# Editing a nanobody against a YARHG domain-containing protein

The target is a YARHG domain-containing protein from Cyanophyceae.

Target sequence: MGYGWLSQRRITEAELDGRNALSLDLLRNAVFARHGRRFVNSTLQDYFNSQPWYTPRYNPEQFPARLLTPIERHNVDTILRYQERTGQRYF

Starting nanobody, numbered sequentially along the chain: QVQLQESGGGLVQAGGSLRLSCAASGGTISTYAVGWFRQAPGKEREFVAASGRSGGSTYYADSVRGRFTISRDNAKNTVYLEMNSLKPEDTAVYYCAATKNLDAFEEFQLEYKFWGQGTQVTVSS

Predicted structure:
Amino acid sequence: MGYGWLSQRRITEAELDGRNALSLDLLRNAVFARHGRRFVNSTLQDYFNSQPWYTPRYNPEQFPARLLTPIERHNVDTILRYQERTGQRYF
Amino acid sequence: QVQLQESGGGLVQAGGSLRLSCAASGGTISTYAVGWFRQAPGKEREFVAASGRSGGSTYYADSVRGRFTISRDNAKNTVYLEMNSLKPEDTAVYYCAATKNLDAFEEFQLEYKFWGQGTQVTVSS
């Protein structure tokens, strides 16, 4: 399970119910990890380094934001709106 | 905590130029990612341009790419938005914003913790 569903369909806030702050942050950052973004935060980098689907390709400052599709942008925004409403930011 | 103050707004004719400044105090802006956002009357606030920390990549909304340039002057602890070839559609209150989270997605306003109070830009035809 490489978080592929975050790139394939638009999610709802209801699908995020029951997740804790860490899980939400990992989910949101997985969208970027799927495109090979390296991370500044060592906990994020260690987590994604442990994922067999993760292939680091870009230093954080050089990540091409245009790689994100409209579905992916929607899903990142949905997670951020949920996190703002619930106060669930880990990082 | 960093505090941000925008300046440089005003009235300008279509085709004209303005440079907005985002002056920071209480923190060193070179260690923050900085974004510019704008809000026209009756519309939601939208992304304009962003810079990762000093030396990082820059990002632009499609509507301003090629016309606007974000830049930094670390000695003055200030970030600029140079706006050229202005159009009436660029009329808005412009806000600068900053975050220390360098894994933040710079185009999303919800990633930014610190916000200026805004400066009005009005482009007349």

All structures and outcomes here are computed predictions, and real binding may differ.

## Mutant 1

The binder's S57, in CDR2, hydrogen-bonds to the backbone of target E61, and its L102, in CDR3, rests against target V40. What is the predicted binding consequence of S57T+L102D?

Decline. D102 still meets V40, but T57 loses the backbone-to-backbone bond, and binder Y59 leaves target F63 and A65 for E61. Either edit could be responsible, and neither is kept.

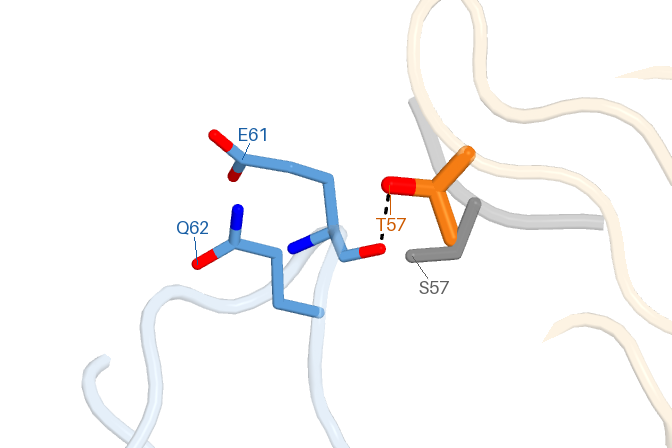
S57T near target E61 and Q62, with the old side chain gray, the new one orange and target residues blue. Here and below, any dashes link polar atoms that lie close in one sampled model; the text counts only contacts that most of the models share.

## Mutant 2

What happens to binding if L102G removes the leucine side chain resting on target V40?

It is predicted to improve, and this mutant becomes the running best. G102 only grazes target R37, V40 and P60, and binder E111 loses its salt bridge to target R28. The contacts don't explain the gain; glycine may let CDR3 adopt a less strained shape.

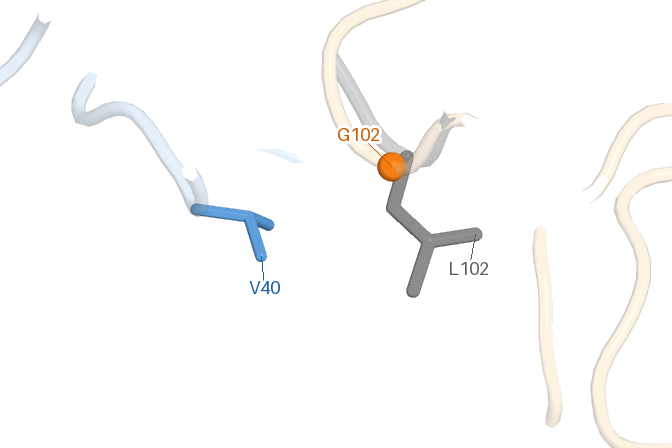
L102G beside target V40.

## Mutant 3

In CDR3, D103 nestles against target F39, V40 and L44 and hydrogen-bonds to R37 and the backbone of V40 and N41. Would the nanobody bind better or worse after D103R?

Far worse, by prediction, and the binder can no longer be placed reliably. A long, positive arginine probably cannot replace a short carboxylate that accepts hydrogen bonds from the target's backbone.

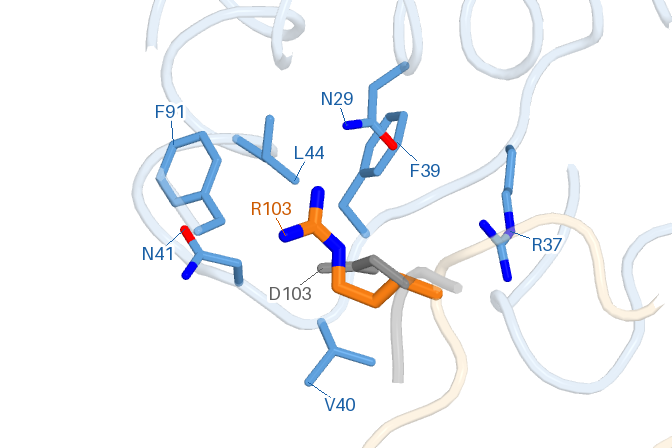
D103R laid onto the earlier pose, with target R37, F39, V40, N41 and L44.

## Mutant 4

N101, in CDR3, only brushes target R89. Can N101Y be regarded as beneficial for engaging the target?

No, it is predicted to be detrimental. The tyrosine lies against target R89 and F91, but the added contact doesn't pay off. Asparagine may suit the loop's own shape better.

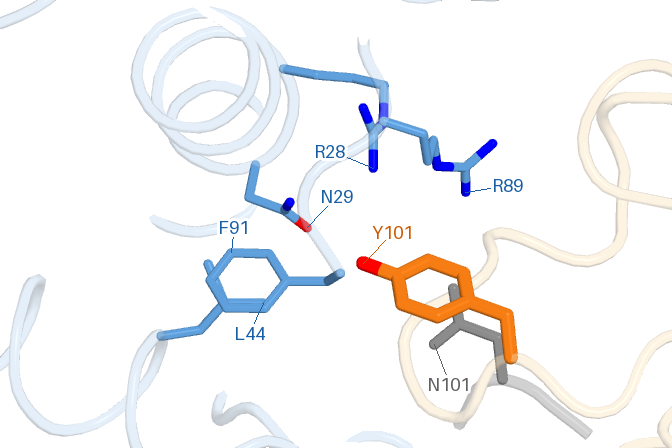
N101Y with target R28, N29, L44, R89 and F91.

## Mutant 5

Does N101F, replacing the same asparagine near target R89, weaken or strengthen the binder's grip?

It greatly weakens the modelled grip. The phenylalanine settles against target E61, elsewhere in the site, which suggests that the hydrophobic ring changes how the binder sits.

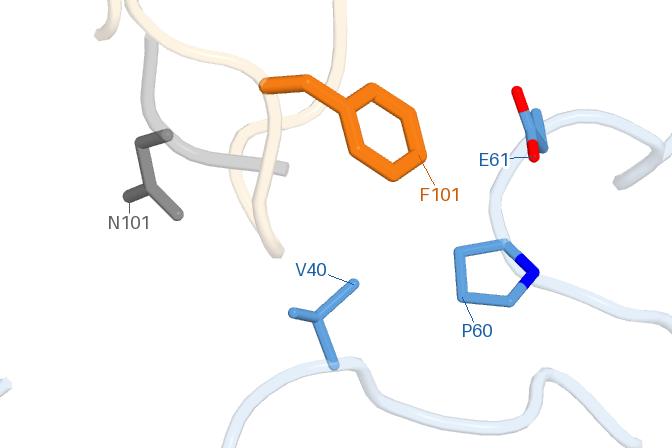
N101F with target V40, P60 and E61, the old binder laid onto the new pose.

## Mutant 6

L110, in CDR3, leans on L80 and R81 in a target helix. What's the binding outcome of L110P?

A predicted reduction. Proline reaches only L80, so it probably covers less of the helix, and its ring may also constrain the loop unfavorably.

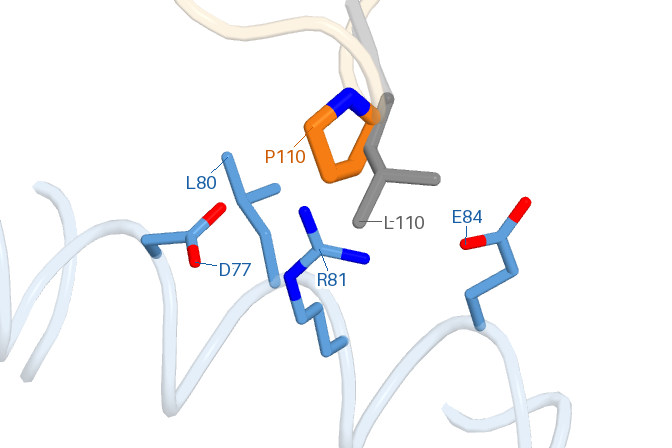
L110P facing target D77, L80, R81 and E84.

## Mutant 7

What verdict describes the predicted effect on binding of N101K, at the asparagine that skims target R89?

Decline. The lysine brings a positive charge close to R89, and repulsion plausibly outweighs a new contact between binder F108 and target L68.

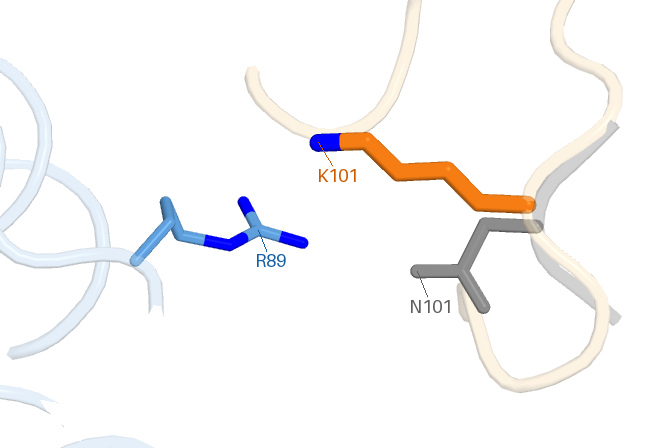
N101K beside target R89.

## Mutant 8

Binder G102 has only glancing contact with target R37, V40 and P60. What happens if we go with G102V?

Predicted binding gets weaker. Valine presses against V40, while in CDR2, S57 loses its backbone-to-backbone bond to target E61 and Y59 trades target F63 and A65 for E61. A side chain at 102 may nudge the binder out of its preferred seating.

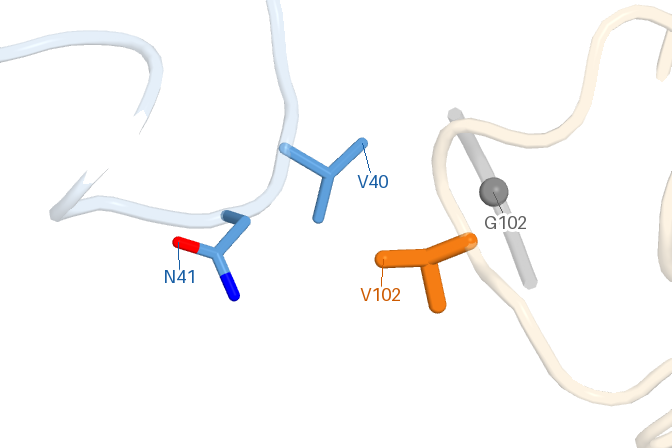
G102V near target V40 and N41.

## Mutant 9

E111, in CDR3, touches target L80 and forms a salt bridge with R89. Would binding be better or worse after E111D?

Much worse, the model predicts. Aspartate keeps the salt bridge but loses L80. Charge alone seems insufficient, and glutamate's extra carbon likely supplies both reach and packing.

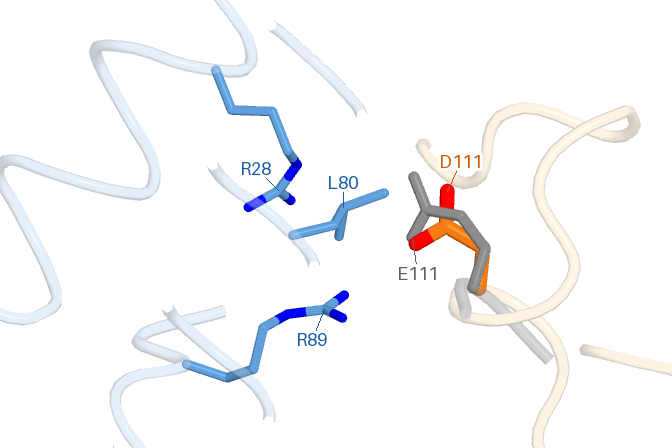
E111D with target R28, L80 and R89.

## Mutant 10

E106, in CDR3, makes no lasting contact with the target. Can E106P be considered beneficial?

Yes, the predicted benefit is large, and E106P joins L102G in the running best. Proline has no consistent contact either, but binder E111 regains its salt bridge to target R28, and binder Y59 adds a hydrogen bond to target E61's backbone. Proline may hold the loop in a shape that fits the site.

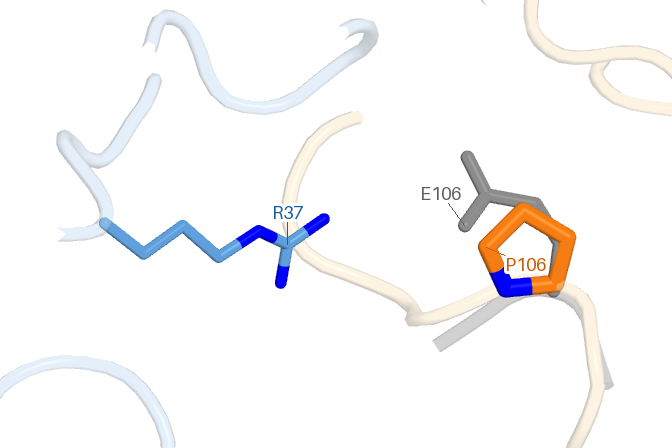
E106P with target R37.

## Mutant 11

Binder S57 hydrogen-bonds to the backbone of target E61, and the backbone of A104, in CDR3, bonds to target R37. Does S57Y+A104D weaken or strengthen the grip?

It sharply weakens the predicted grip, leaving no trustworthy arrangement of the complex. Tyrosine's bulk or aspartate's charge could disrupt these close backbone contacts, but their effects can't be separated.

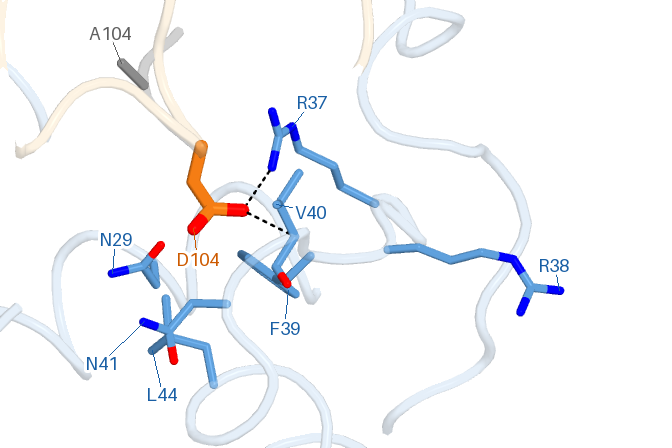
A104D among target residues including R37, R38, F39 and V40.

## Mutant 12

Binder N101 lies at the edge of target R89, while F108, in CDR3, covers target L68, R73, V76 and L80. What's the outcome of N101D+F108L?

A reduction in predicted binding. D101 gains a salt bridge to R89, but L108 touches only target D77 and L80, and several contacts shift elsewhere. Losing the ring's broad hydrophobic coverage may be the cost, though neither edit is tested alone.

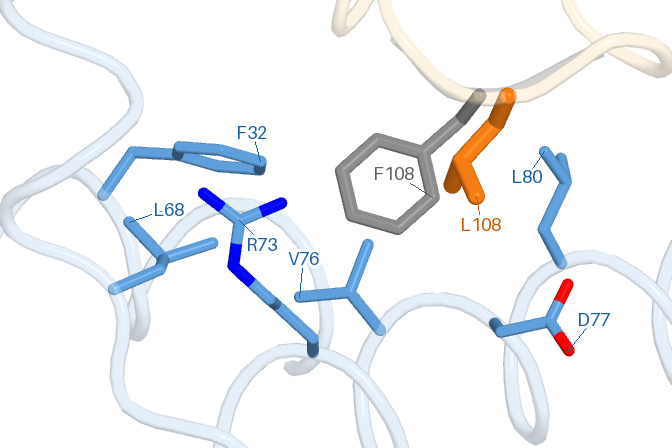
F108L with target F32, L68, R73, V76, D77 and L80.

## Mutant 13

Y59, in CDR2, bonds to the backbone of target E61 and F63 and touches A65, while binder D103 holds the target's R37 to L44 stretch. In brief, what does Y59H+D103N do to predicted binding?

A steep decline. H59 loses both hydrogen bonds, N103 loses its bond to target N41 and its packing against V40 and L44, and binder E111 parts from target R28. Histidine is shorter than tyrosine and asparagine is a weaker acceptor than aspartate, so both may contribute.

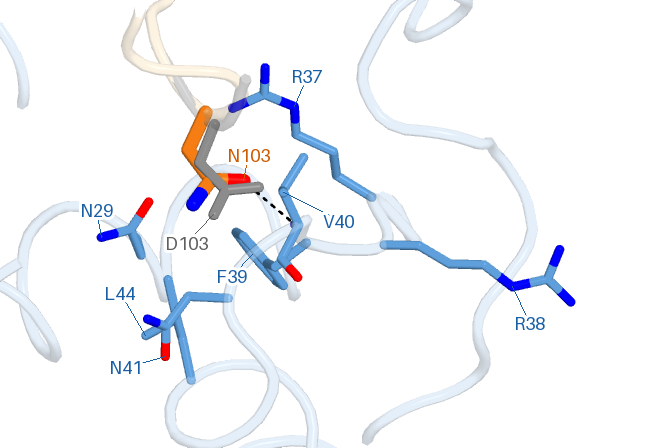
D103N among target residues including R37, F39, V40, N41 and L44.

## Mutant 14

G56, in CDR2, scarcely reaches target E61. What happens to binding with G56S?

Nothing much: predicted binding is roughly unchanged, and the running best stays as it is. S56 finds no steady partner. Around target E61, binder S54 gains a hydrogen bond, R53 loses its salt bridge and packing, and S57 swaps a backbone bond for packing. These shifts may cancel out.

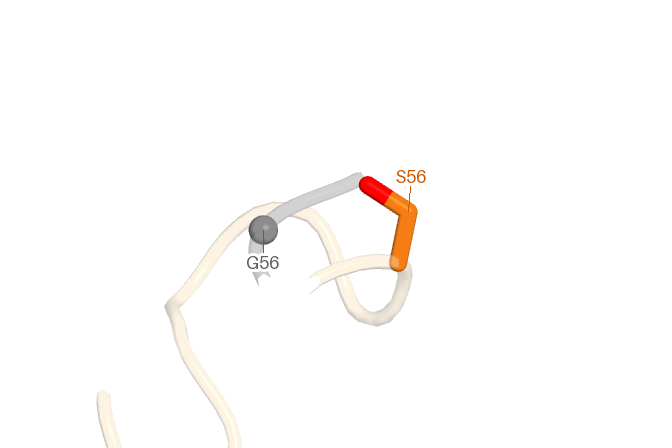
G56S, with the old binder laid onto the new pose and no target residue close enough to draw.

## Mutant 15

G52 and G56, both in CDR2, make only faint contact with target E61. Would the nanobody bind better or worse after G52T+G56S?

Better, by prediction, and both edits enter the running best. T52 touches and hydrogen-bonds to E61, S56 bonds to target E61 and Q62, and binder S54 also bonds to E61. This hydroxyl network apparently outweighs the loss of binder R53's salt bridge and an S57 backbone bond. Since G56S alone is neutral, the gain seems to need G52T, by itself or together with the serine.

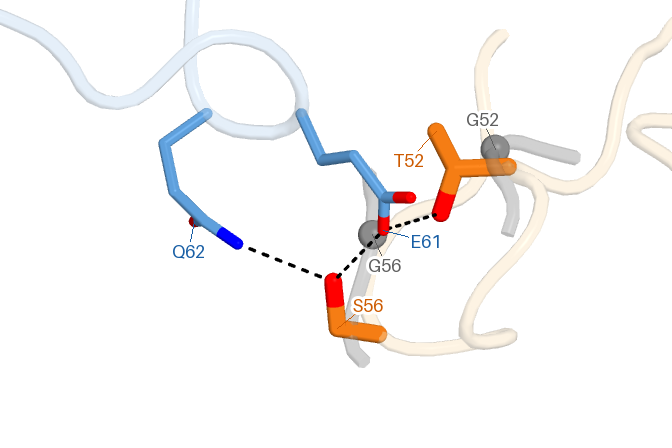
G52T+G56S with target E61 and Q62.

## Mutant 16

Binder T52 sits against target E61 and hydrogen-bonds to it. Is T52R beneficial for engaging the target?

No, it is predicted to be highly detrimental, and T52 stays. Arginine forms a salt bridge with E61 but approaches the positive target R37. Binder G102 and D103 gain bonds to R37, while R53, S54 and S56 each lose a hydrogen bond to E61. Bulk and repulsion probably unsettle the CDR2 network.

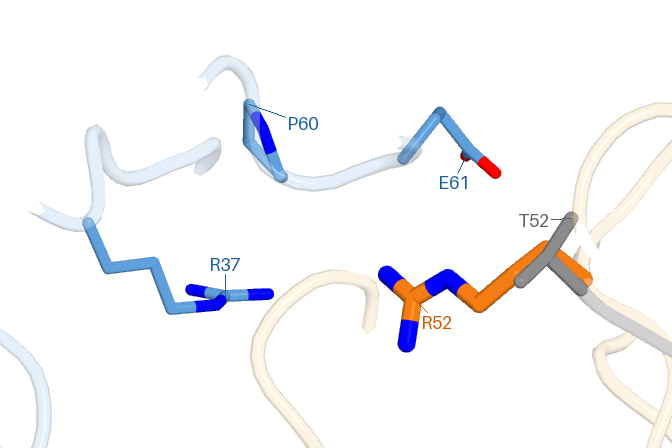
T52R with target R37, P60 and E61.

## What does this target want from a binder?

The overall best design carries G52T+G56S+L102G+E106P. It has a confidently modelled interface and is predicted to bind far better than the starting nanobody.

Final sequence: QVQLQESGGGLVQAGGSLRLSCAASGGTISTYAVGWFRQAPGKEREFVAASTRSGSSTYYADSVRGRFTISRDNAKNTVYLEMNSLKPEDTAVYYCAATKNGDAFPEFQLEYKFWGQGTQVTVSS

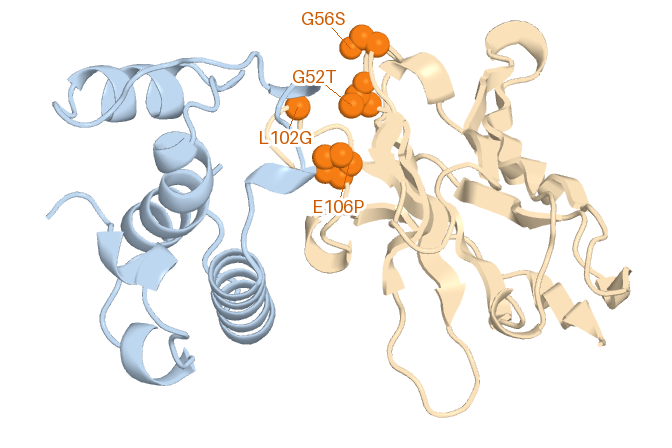
The final complex, with the target pale blue, the binder pale orange and side chains that differ from the start as orange spheres.

In CDR2, the predictions favor small hydroxyl side chains at 52, 54, 56 and 57 around target E61 and Q62, with Y59 reaching the target's backbone. In CDR3, they favor aspartate at 103 for the backbone of target V40 and N41. Binder F105, F108 and L110 cover a hydrophobic surface that includes target F32, L68, V76 and L80. Acidic residues meet the target's arginines: E107 pairs with R73, and E111, whose length appears to matter, with R28 and R89.

Loop shape seems important too, since the predictions prefer binder N101, G102 and P106 although these hardly touch the target. They disfavor arginine at 52 or 103, aromatic rings or lysine at 101, proline at 110 and aspartate at 111. A new contact or salt bridge does not ensure better predicted binding, especially when it disturbs existing hydrogen bonds.